Scientist: What is the target?

Colleague: The protein component of ribonuclease P from Candidatus Moranbacteria, possibly just one domain of it. The site combines its N-terminal stretch with nearby helices, a strand and the C-terminal tip.

Scientist: Here is the target sequence: MLPFNNRLFKKRDFAKVQKMGRFFNSDQISLKVLKNGLDETRIGIIVGKKFSVKAVERNNMKRKLREITRQEIKQIKKGWDVVIMVKESQNKARTSETLKVAIKKILKEAQIINYLSSGPLRRIEASRQGKKKNGYF

And here is the starting minibinder: HNGGYTEEDLEDMAERLIRLVRRAYRRFRSREMRRFLRRMYRRVMALIDQIENLFEEEEKDEEAIRNIAEDLKDLRRRVIRRLRAQ

Co-folded model of the target and the binder:
Amino acid sequence: MLPFNNRLFKKRDFAKVQKMGRFFNSDQISLKVLKNGLDETRIGIIVGKKFSVKAVERNNMKRKLREITRQEIKQIKKGWDVVIMVKESQNKARTSETLKVAIKKILKEAQIINYLSSGPLRRIEASRQGKKKNGYF
Amino acid sequence: HNGGYTEEDLEDMAERLIRLVRRAYRRFRSREMRRFLRRMYRRVMALIDQIENLFEEEEKDEEAIRNIAEDLKDLRRRVIRRLRAQ
């Protein structure tokens, strides 16, 4: 489950990202990103009826994407509001693995991911995350 | 008066309740209280998921809005009652 501090959930905040955010596009998903002035990155997910008319299937996809972003959140630069939009796809390769690859690729294209695969740089970034007091706003 | 809740009202209610639960979790160290507060946190997050789903519908589902609002009010009463019993 993606923690509340990493959830973009208010309708007005979604609308702001959709209006003002930078757009990135791929086969399975599209992305809008906007600097938010917080010390946390917030993730919102839109799964439209073009993906599926069945609410159960849309909700299942949202849960899958939230779990993927939960796994990747530490690798995403702080201070961004991110909206992930699932596209209608003629390709049936929508496993968790293929979606994770697509998400990592589009985040890299948006230049909001840190490629700190190992070593002390990851520790330094995690330490910075824990030290800011006024990130609640 | 039976004024309808707006989607913005639900957002505010959920955010305030999550913050209350998190503050209480930092305050209380007992295993029982922490287990209760973790359960309340998960239930509020499930309601937040339902609130998000309302944003996707073209037609406003006033019954769903009312039901979510009542569930948030019930959870808030449960949390406050438990905190006062301390």

What are the comparisons based on?

Colleague: All structures and effects on binding are computed, and none is measured. Each variant is compared with the parent, the best design up to that point.

Scientist: What does I48R do, in the binder's second helix?

Colleague: It is strongly disfavored by the calculation. I48 rests against the target's F4 and F9, and with arginine the binder has no reliable predicted placement. A charged side chain probably suits this aromatic patch poorly, especially with the target's R7 nearby.

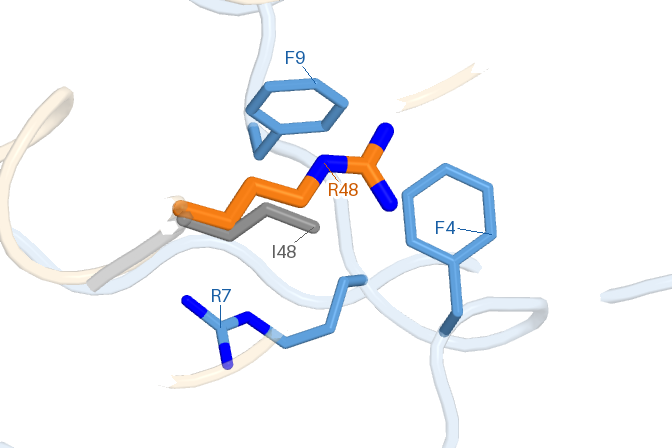
I48R near target F4, R7 and F9, with the variant overlaid on the parent's pose; in the close-ups, old side chains are gray, new ones orange and target residues blue. Dashes in these pictures mark polar contacts in a single prediction; only those that persist from model to model count as bonds in the text.

Scientist: And R22F+R42D+I48E, across the first two helices?

Colleague: The calculation strongly disfavors it, and the binder shifts. Position 22 trades a hydrogen bond to the target's N5 for contact with L2, P3 and F4. Position 42 lets go of the target's M1, and E48 keeps F9 but loses F4, as do the binder's E15 and I18. Charge at 48 is again a suspect, though the substitutions aren't separated.

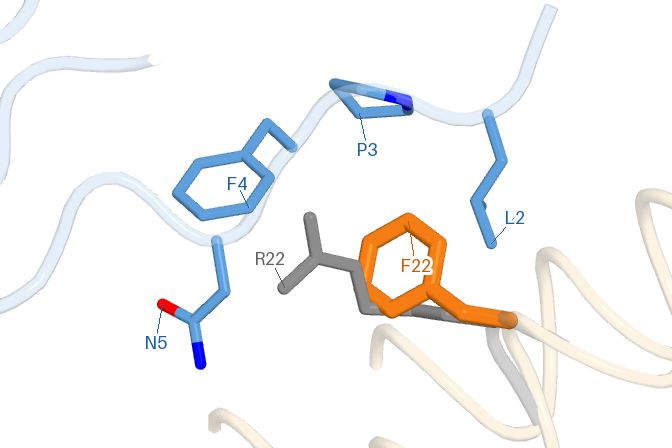
R22F with target L2, P3, F4 and N5, the parent overlaid on the new pose.

Scientist: What about D49Y, in the second helix?

Colleague: That is heavily disfavored. D49 forms salt bridges with the target's R7 and R66. Tyrosine lies against M1 and R7 but offers no negative charge, which likely explains the loss.

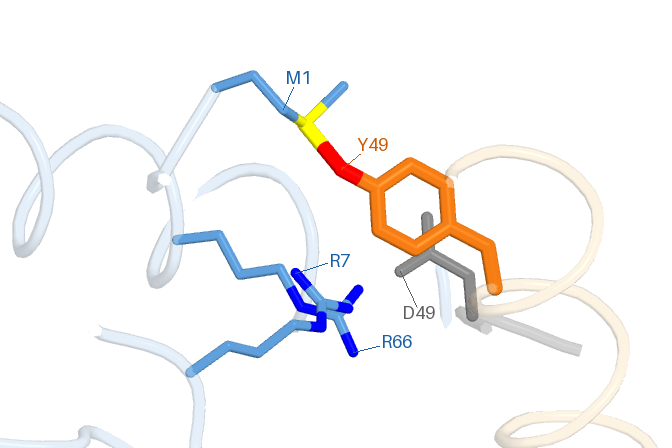
D49Y with target M1, R7 and R66.

Scientist: How does E11D fare, in the first helix?

Colleague: It is disfavored. Both acids touch the target's F9 and K10 and hydrogen-bond to the backbone of K11. Elsewhere, the binder's E7 loses its salt bridge to K11 and E15 leaves F4, while D12 gains a bridge to R12. The shorter side chain may pull its neighbors out of position.

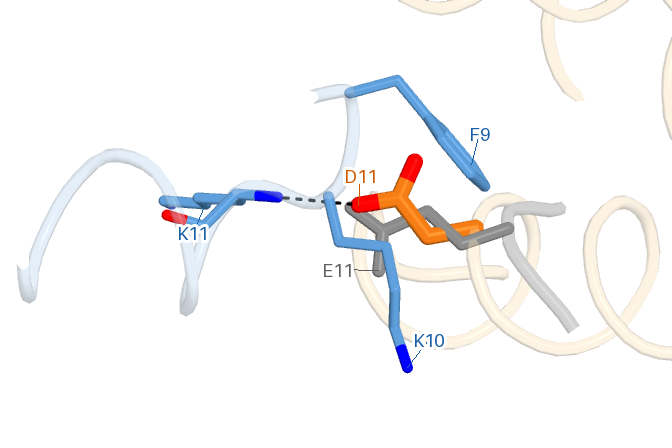
E11D with target F9, K10 and K11.

Scientist: And F55Y, just after the second helix?

Colleague: The calculation favors it, so it becomes the parent. The ring still lies against the target's K10 and K11, and tyrosine adds hydrogen bonds to the backbone of F9 and K11. Its hydroxyl plausibly supplies a polar link while preserving the packing.

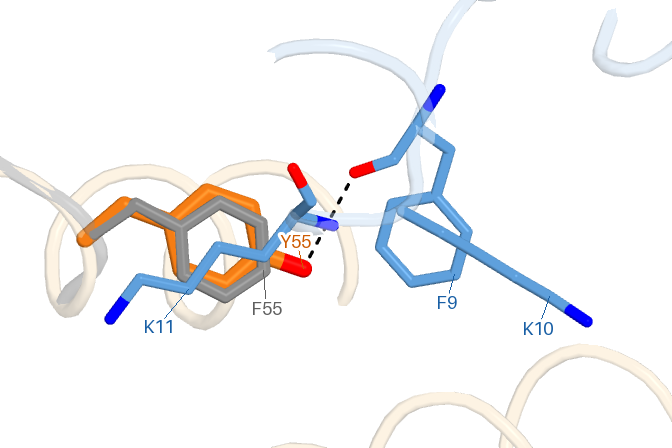
F55Y with target F9, K10 and K11.

Scientist: What happens with A14Y, in the first helix?

Colleague: It is strongly disfavored. Alanine only grazes the target's F9. Tyrosine presses against it, but the binder's E11 and E52 lose F9, and E15 loses F4. The large ring seems to crowd out existing contacts.

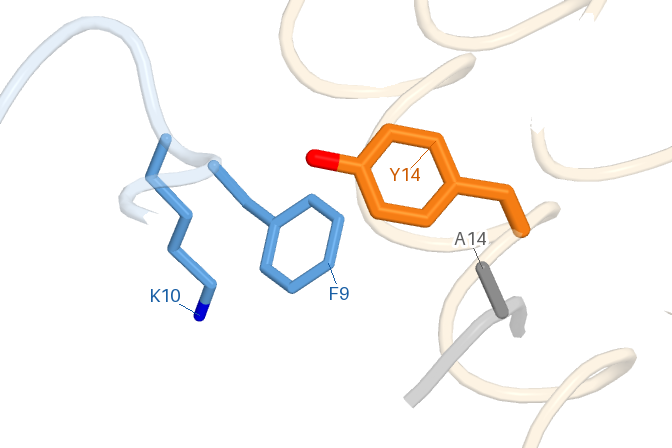
A14Y with target F9 and K10.

Scientist: What about Y55D?

Colleague: The calculation disfavors it. Aspartate gains a salt bridge with the target's K11 but gives up the ring's packing and backbone hydrogen bonds. Even beside lysines, a charge apparently cannot replace the aromatic side chain.

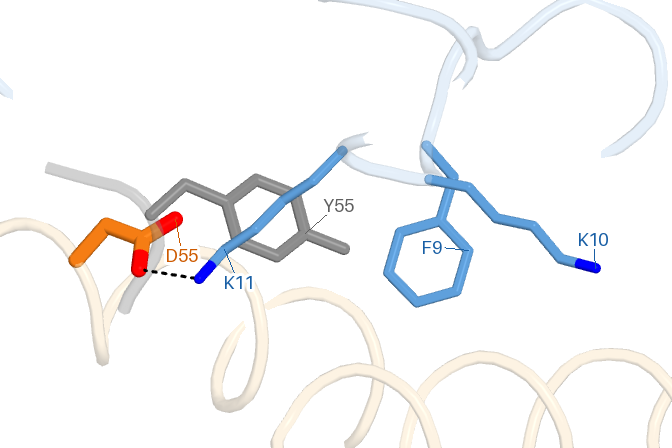
Y55D with target F9, K10 and K11.

Scientist: And V44G, in the second helix?

Colleague: The result is essentially unchanged, and the parent stays. Neither residue makes lasting contact with the target. Glycine generally destabilizes helices, but no cost is evident here.

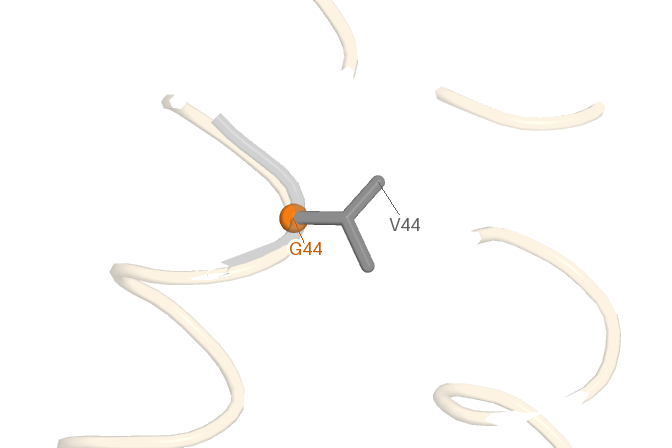
V44G, with no target residue close enough to draw.

Scientist: What does E63Q do, in the third helix?

Colleague: It is neutral too. Neither side chain engages the target, so removing this charge seems to matter little.

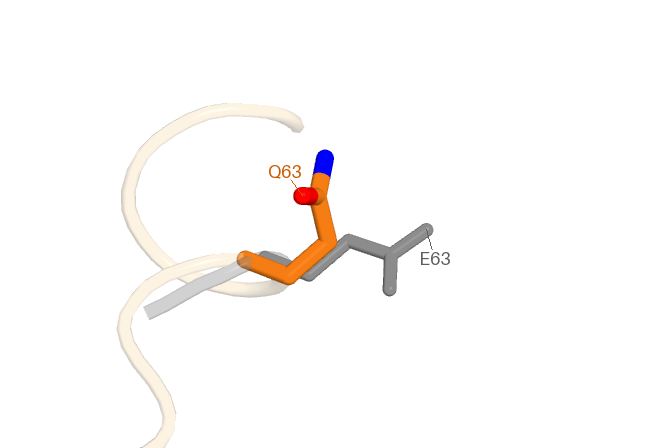
E63Q, with no target residue near enough to show.

Scientist: How about E11D+E15D+R22Y, all in the first helix?

Colleague: That combination is disfavored. D11 loses the target's F9, while D15 keeps the K10 salt bridge but moves from F4 to F9 and K10. R22 hydrogen-bonds to N5 and touches F137, whereas tyrosine only brushes them. E11D is disfavored alone in the starting design, so it may contribute here.

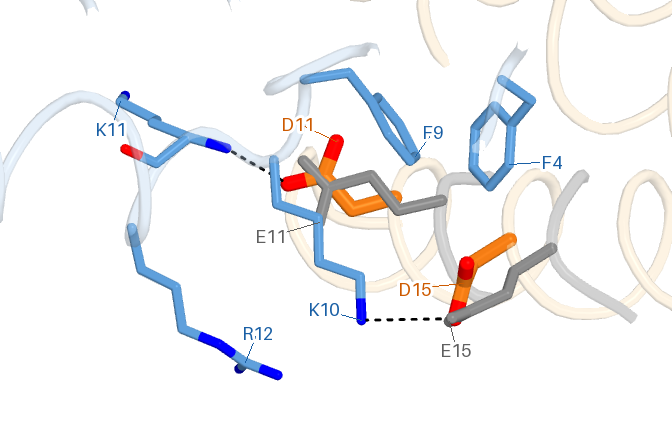
E11D and E15D with target F4, F9, K10, K11 and R12.

Scientist: And E15M?

Colleague: The calculation is indifferent to it. Methionine gives up the salt bridge to the target's K10 but lies against F4, F9 and K10. Nonpolar contact may compensate for the lost charge pair.

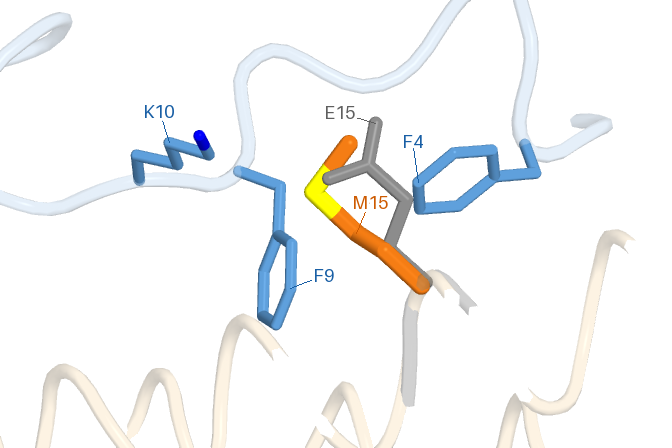
E15M with target F4, F9 and K10.

Scientist: What about R22N?

Colleague: It comes out level with the parent. Asparagine loses both the hydrogen bond to the target's N5 and the contact with F137, suggesting that these contribute little.

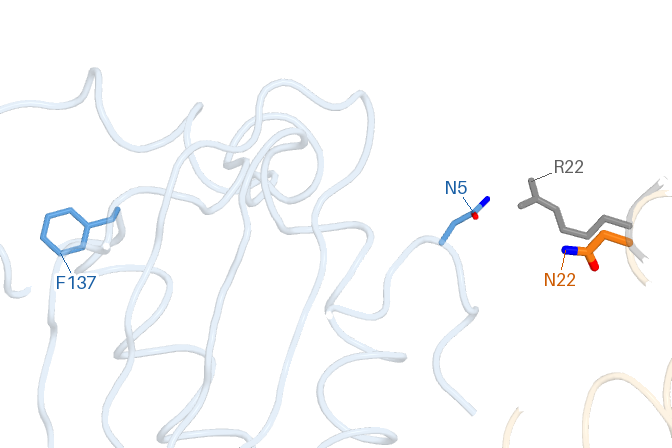
R22N with target N5 and F137.

Scientist: And E52D, in the second helix?

Colleague: There is no appreciable change. E52 bridges to the target's R7 and R66 and touches F9, while aspartate bridges to K62 and R66. With several basic partners available, either acid seems to serve.

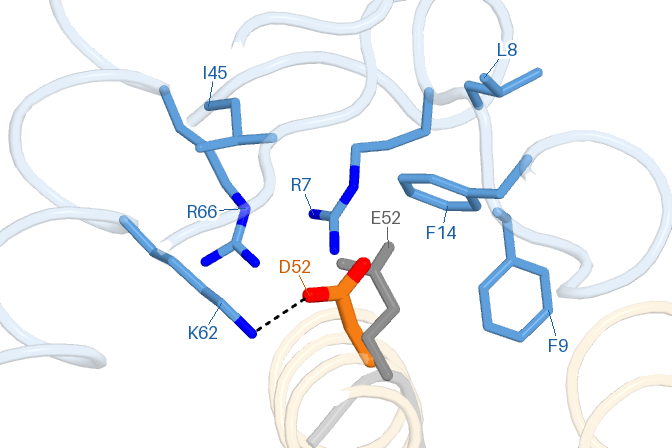
E52D with target R7, L8, F9, F14, I45, K62 and R66.

Scientist: What does Y41R+R42L+E52D do, all in that helix?

Colleague: It is neither favored nor disfavored. R41 keeps the target's F137 but loses tyrosine's contacts with M1 and F4, including a backbone hydrogen bond. L42 sits more firmly against M1 than arginine does, and D52 again pairs with K62 and R66. Gains and losses may cancel, so Y41 isn't necessarily dispensable.

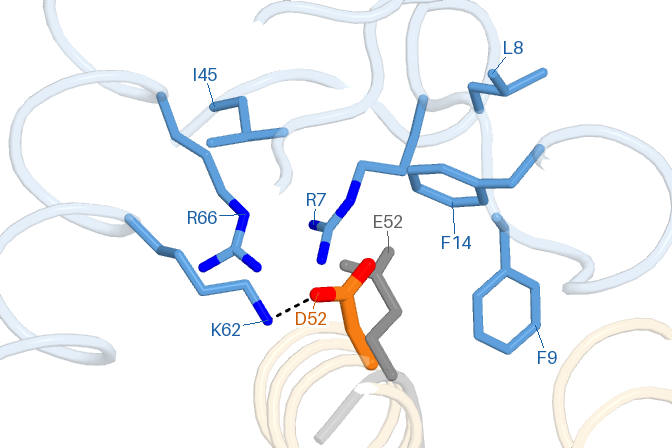
E52D in the combined variant, with target R7, L8, F9, F14, I45, K62 and R66.

Scientist: How does E7Q+E8D+E11G fare, early in the first helix?

Colleague: It is favored by the calculation and becomes the parent, retaining Y55. Q7 rests against the target's K11 in place of a salt bridge, and G11 makes only slight contact with F9 and K10. Where E8 merely skims R12, D8 forms a salt bridge with it and hydrogen-bonds to the backbone of K11 and R12. The binder's D12 also gains bridges to K10 and R12, although Y55 loses its backbone hydrogen bonds and K10 contact.

Removing the side chain at 11, rather than just shortening it, may let neighboring acids take over. No single substitution can be credited, though.

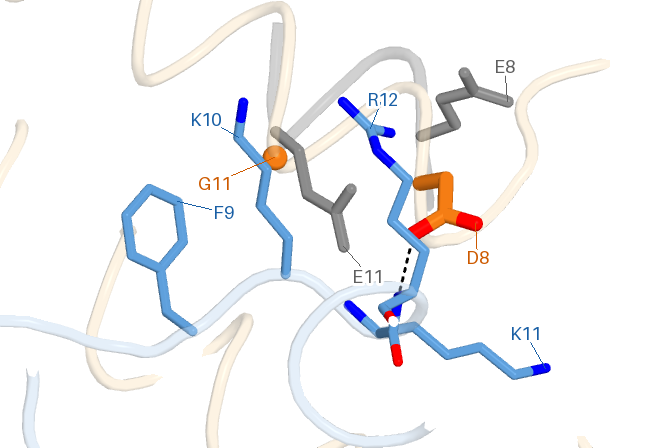
E11G and E8D with target F9, K10, K11 and R12.

Scientist: What about D49F?

Colleague: The calculation disfavors it sharply. The salt bridges to the target's R7 and R66 disappear, and phenylalanine hardly reaches R7 and N59. The binder's E52 also loses its contact with F14 and its hydrogen bond to the I45 backbone. As with tyrosine, a ring seems a poor replacement for the acid.

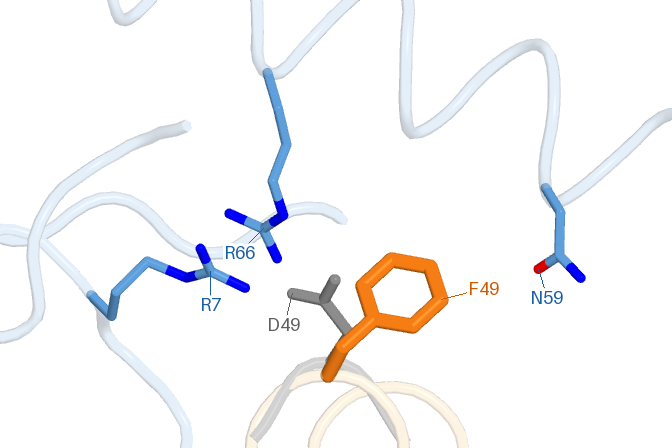
D49F with target R7, N59 and R66.

Scientist: And Y25K+I48L+E58Y, in the first helix, second helix and following loop?

Colleague: That variant is disfavored. K25 keeps the target's F137 and adds a hydrogen bond to its backbone. L48 keeps F4 and F9 and adds R7, while position 58 stays out of contact. Some contacts slip elsewhere, including binder Q7 with target K11, but nothing clearly explains the result.

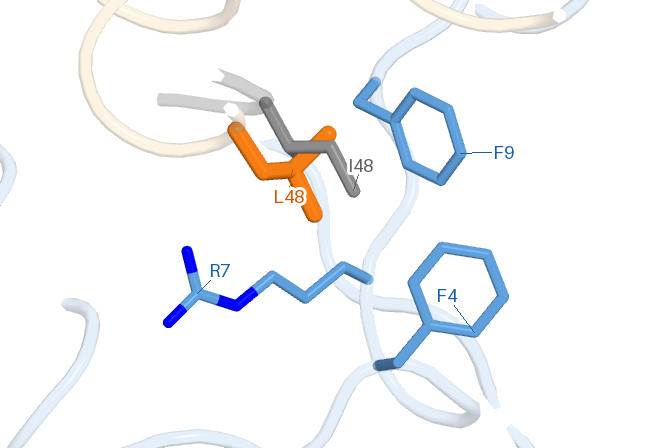
I48L with target F4, R7 and F9.

Scientist: What does D49L do?

Colleague: It is strongly disfavored. Leucine touches the target's R66 but cannot form aspartate's salt bridges, and the binder's E52 again loses F14 and I45. Since aromatic and aliphatic replacements fare alike, the missing charge is the likeliest cause.

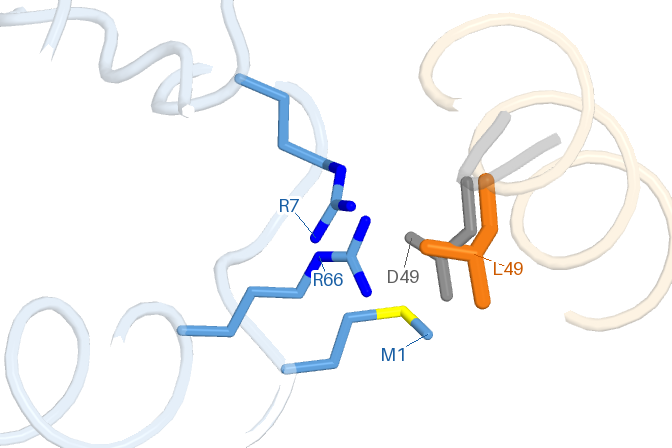
D49L with target M1, R7 and R66.

Scientist: Which design comes out best overall?

Colleague: The one carrying E7Q+E8D+E11G+F55Y. It is favored over the start and has a confidently predicted interface. Its sequence is: HNGGYTQDDLGDMAERLIRLVRRAYRRFRSREMRRFLRRMYRRVMALIDQIENLYEEEEKDEEAIRNIAEDLKDLRRRVIRRLRAQ

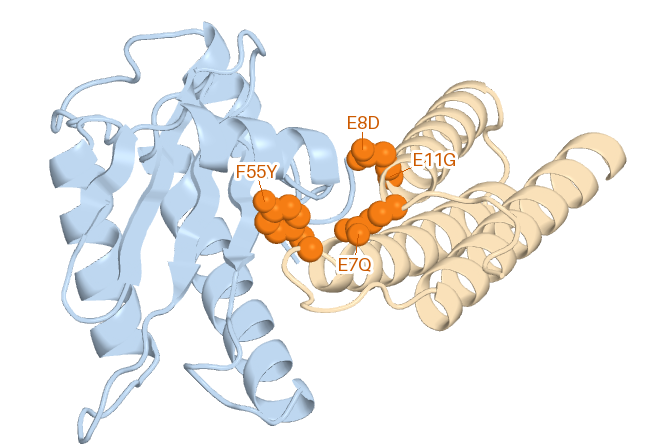
The final complex, with the target pale blue, the binder pale orange and side chains that differ from the start as orange spheres.

Scientist: So what does this target want from a binder?

Colleague: The predictions favor a nonpolar center flanked by acids. The binder's I48 covers the target's F4 and F9, with I18 and M45 also meeting F4. Beside it, D49 pairs with R7 and R66, supported by an acid at 52, where either length is tolerated.

They also favor tyrosine at binder position 55, which ends up against the target's K11, F14, Q18 and I46. In the first helix, they favor Q7, D8 and G11 as a set, with the binder's D8, D12 and E15 meeting the target's K10 and R12. Binder positions 15, 22, 44 and 63 each tolerate a substitution without predicted gain.

The calculation argues against charge at 48, losing the acid at 49, a bulky ring at 14, and aspartate at 11 or 55.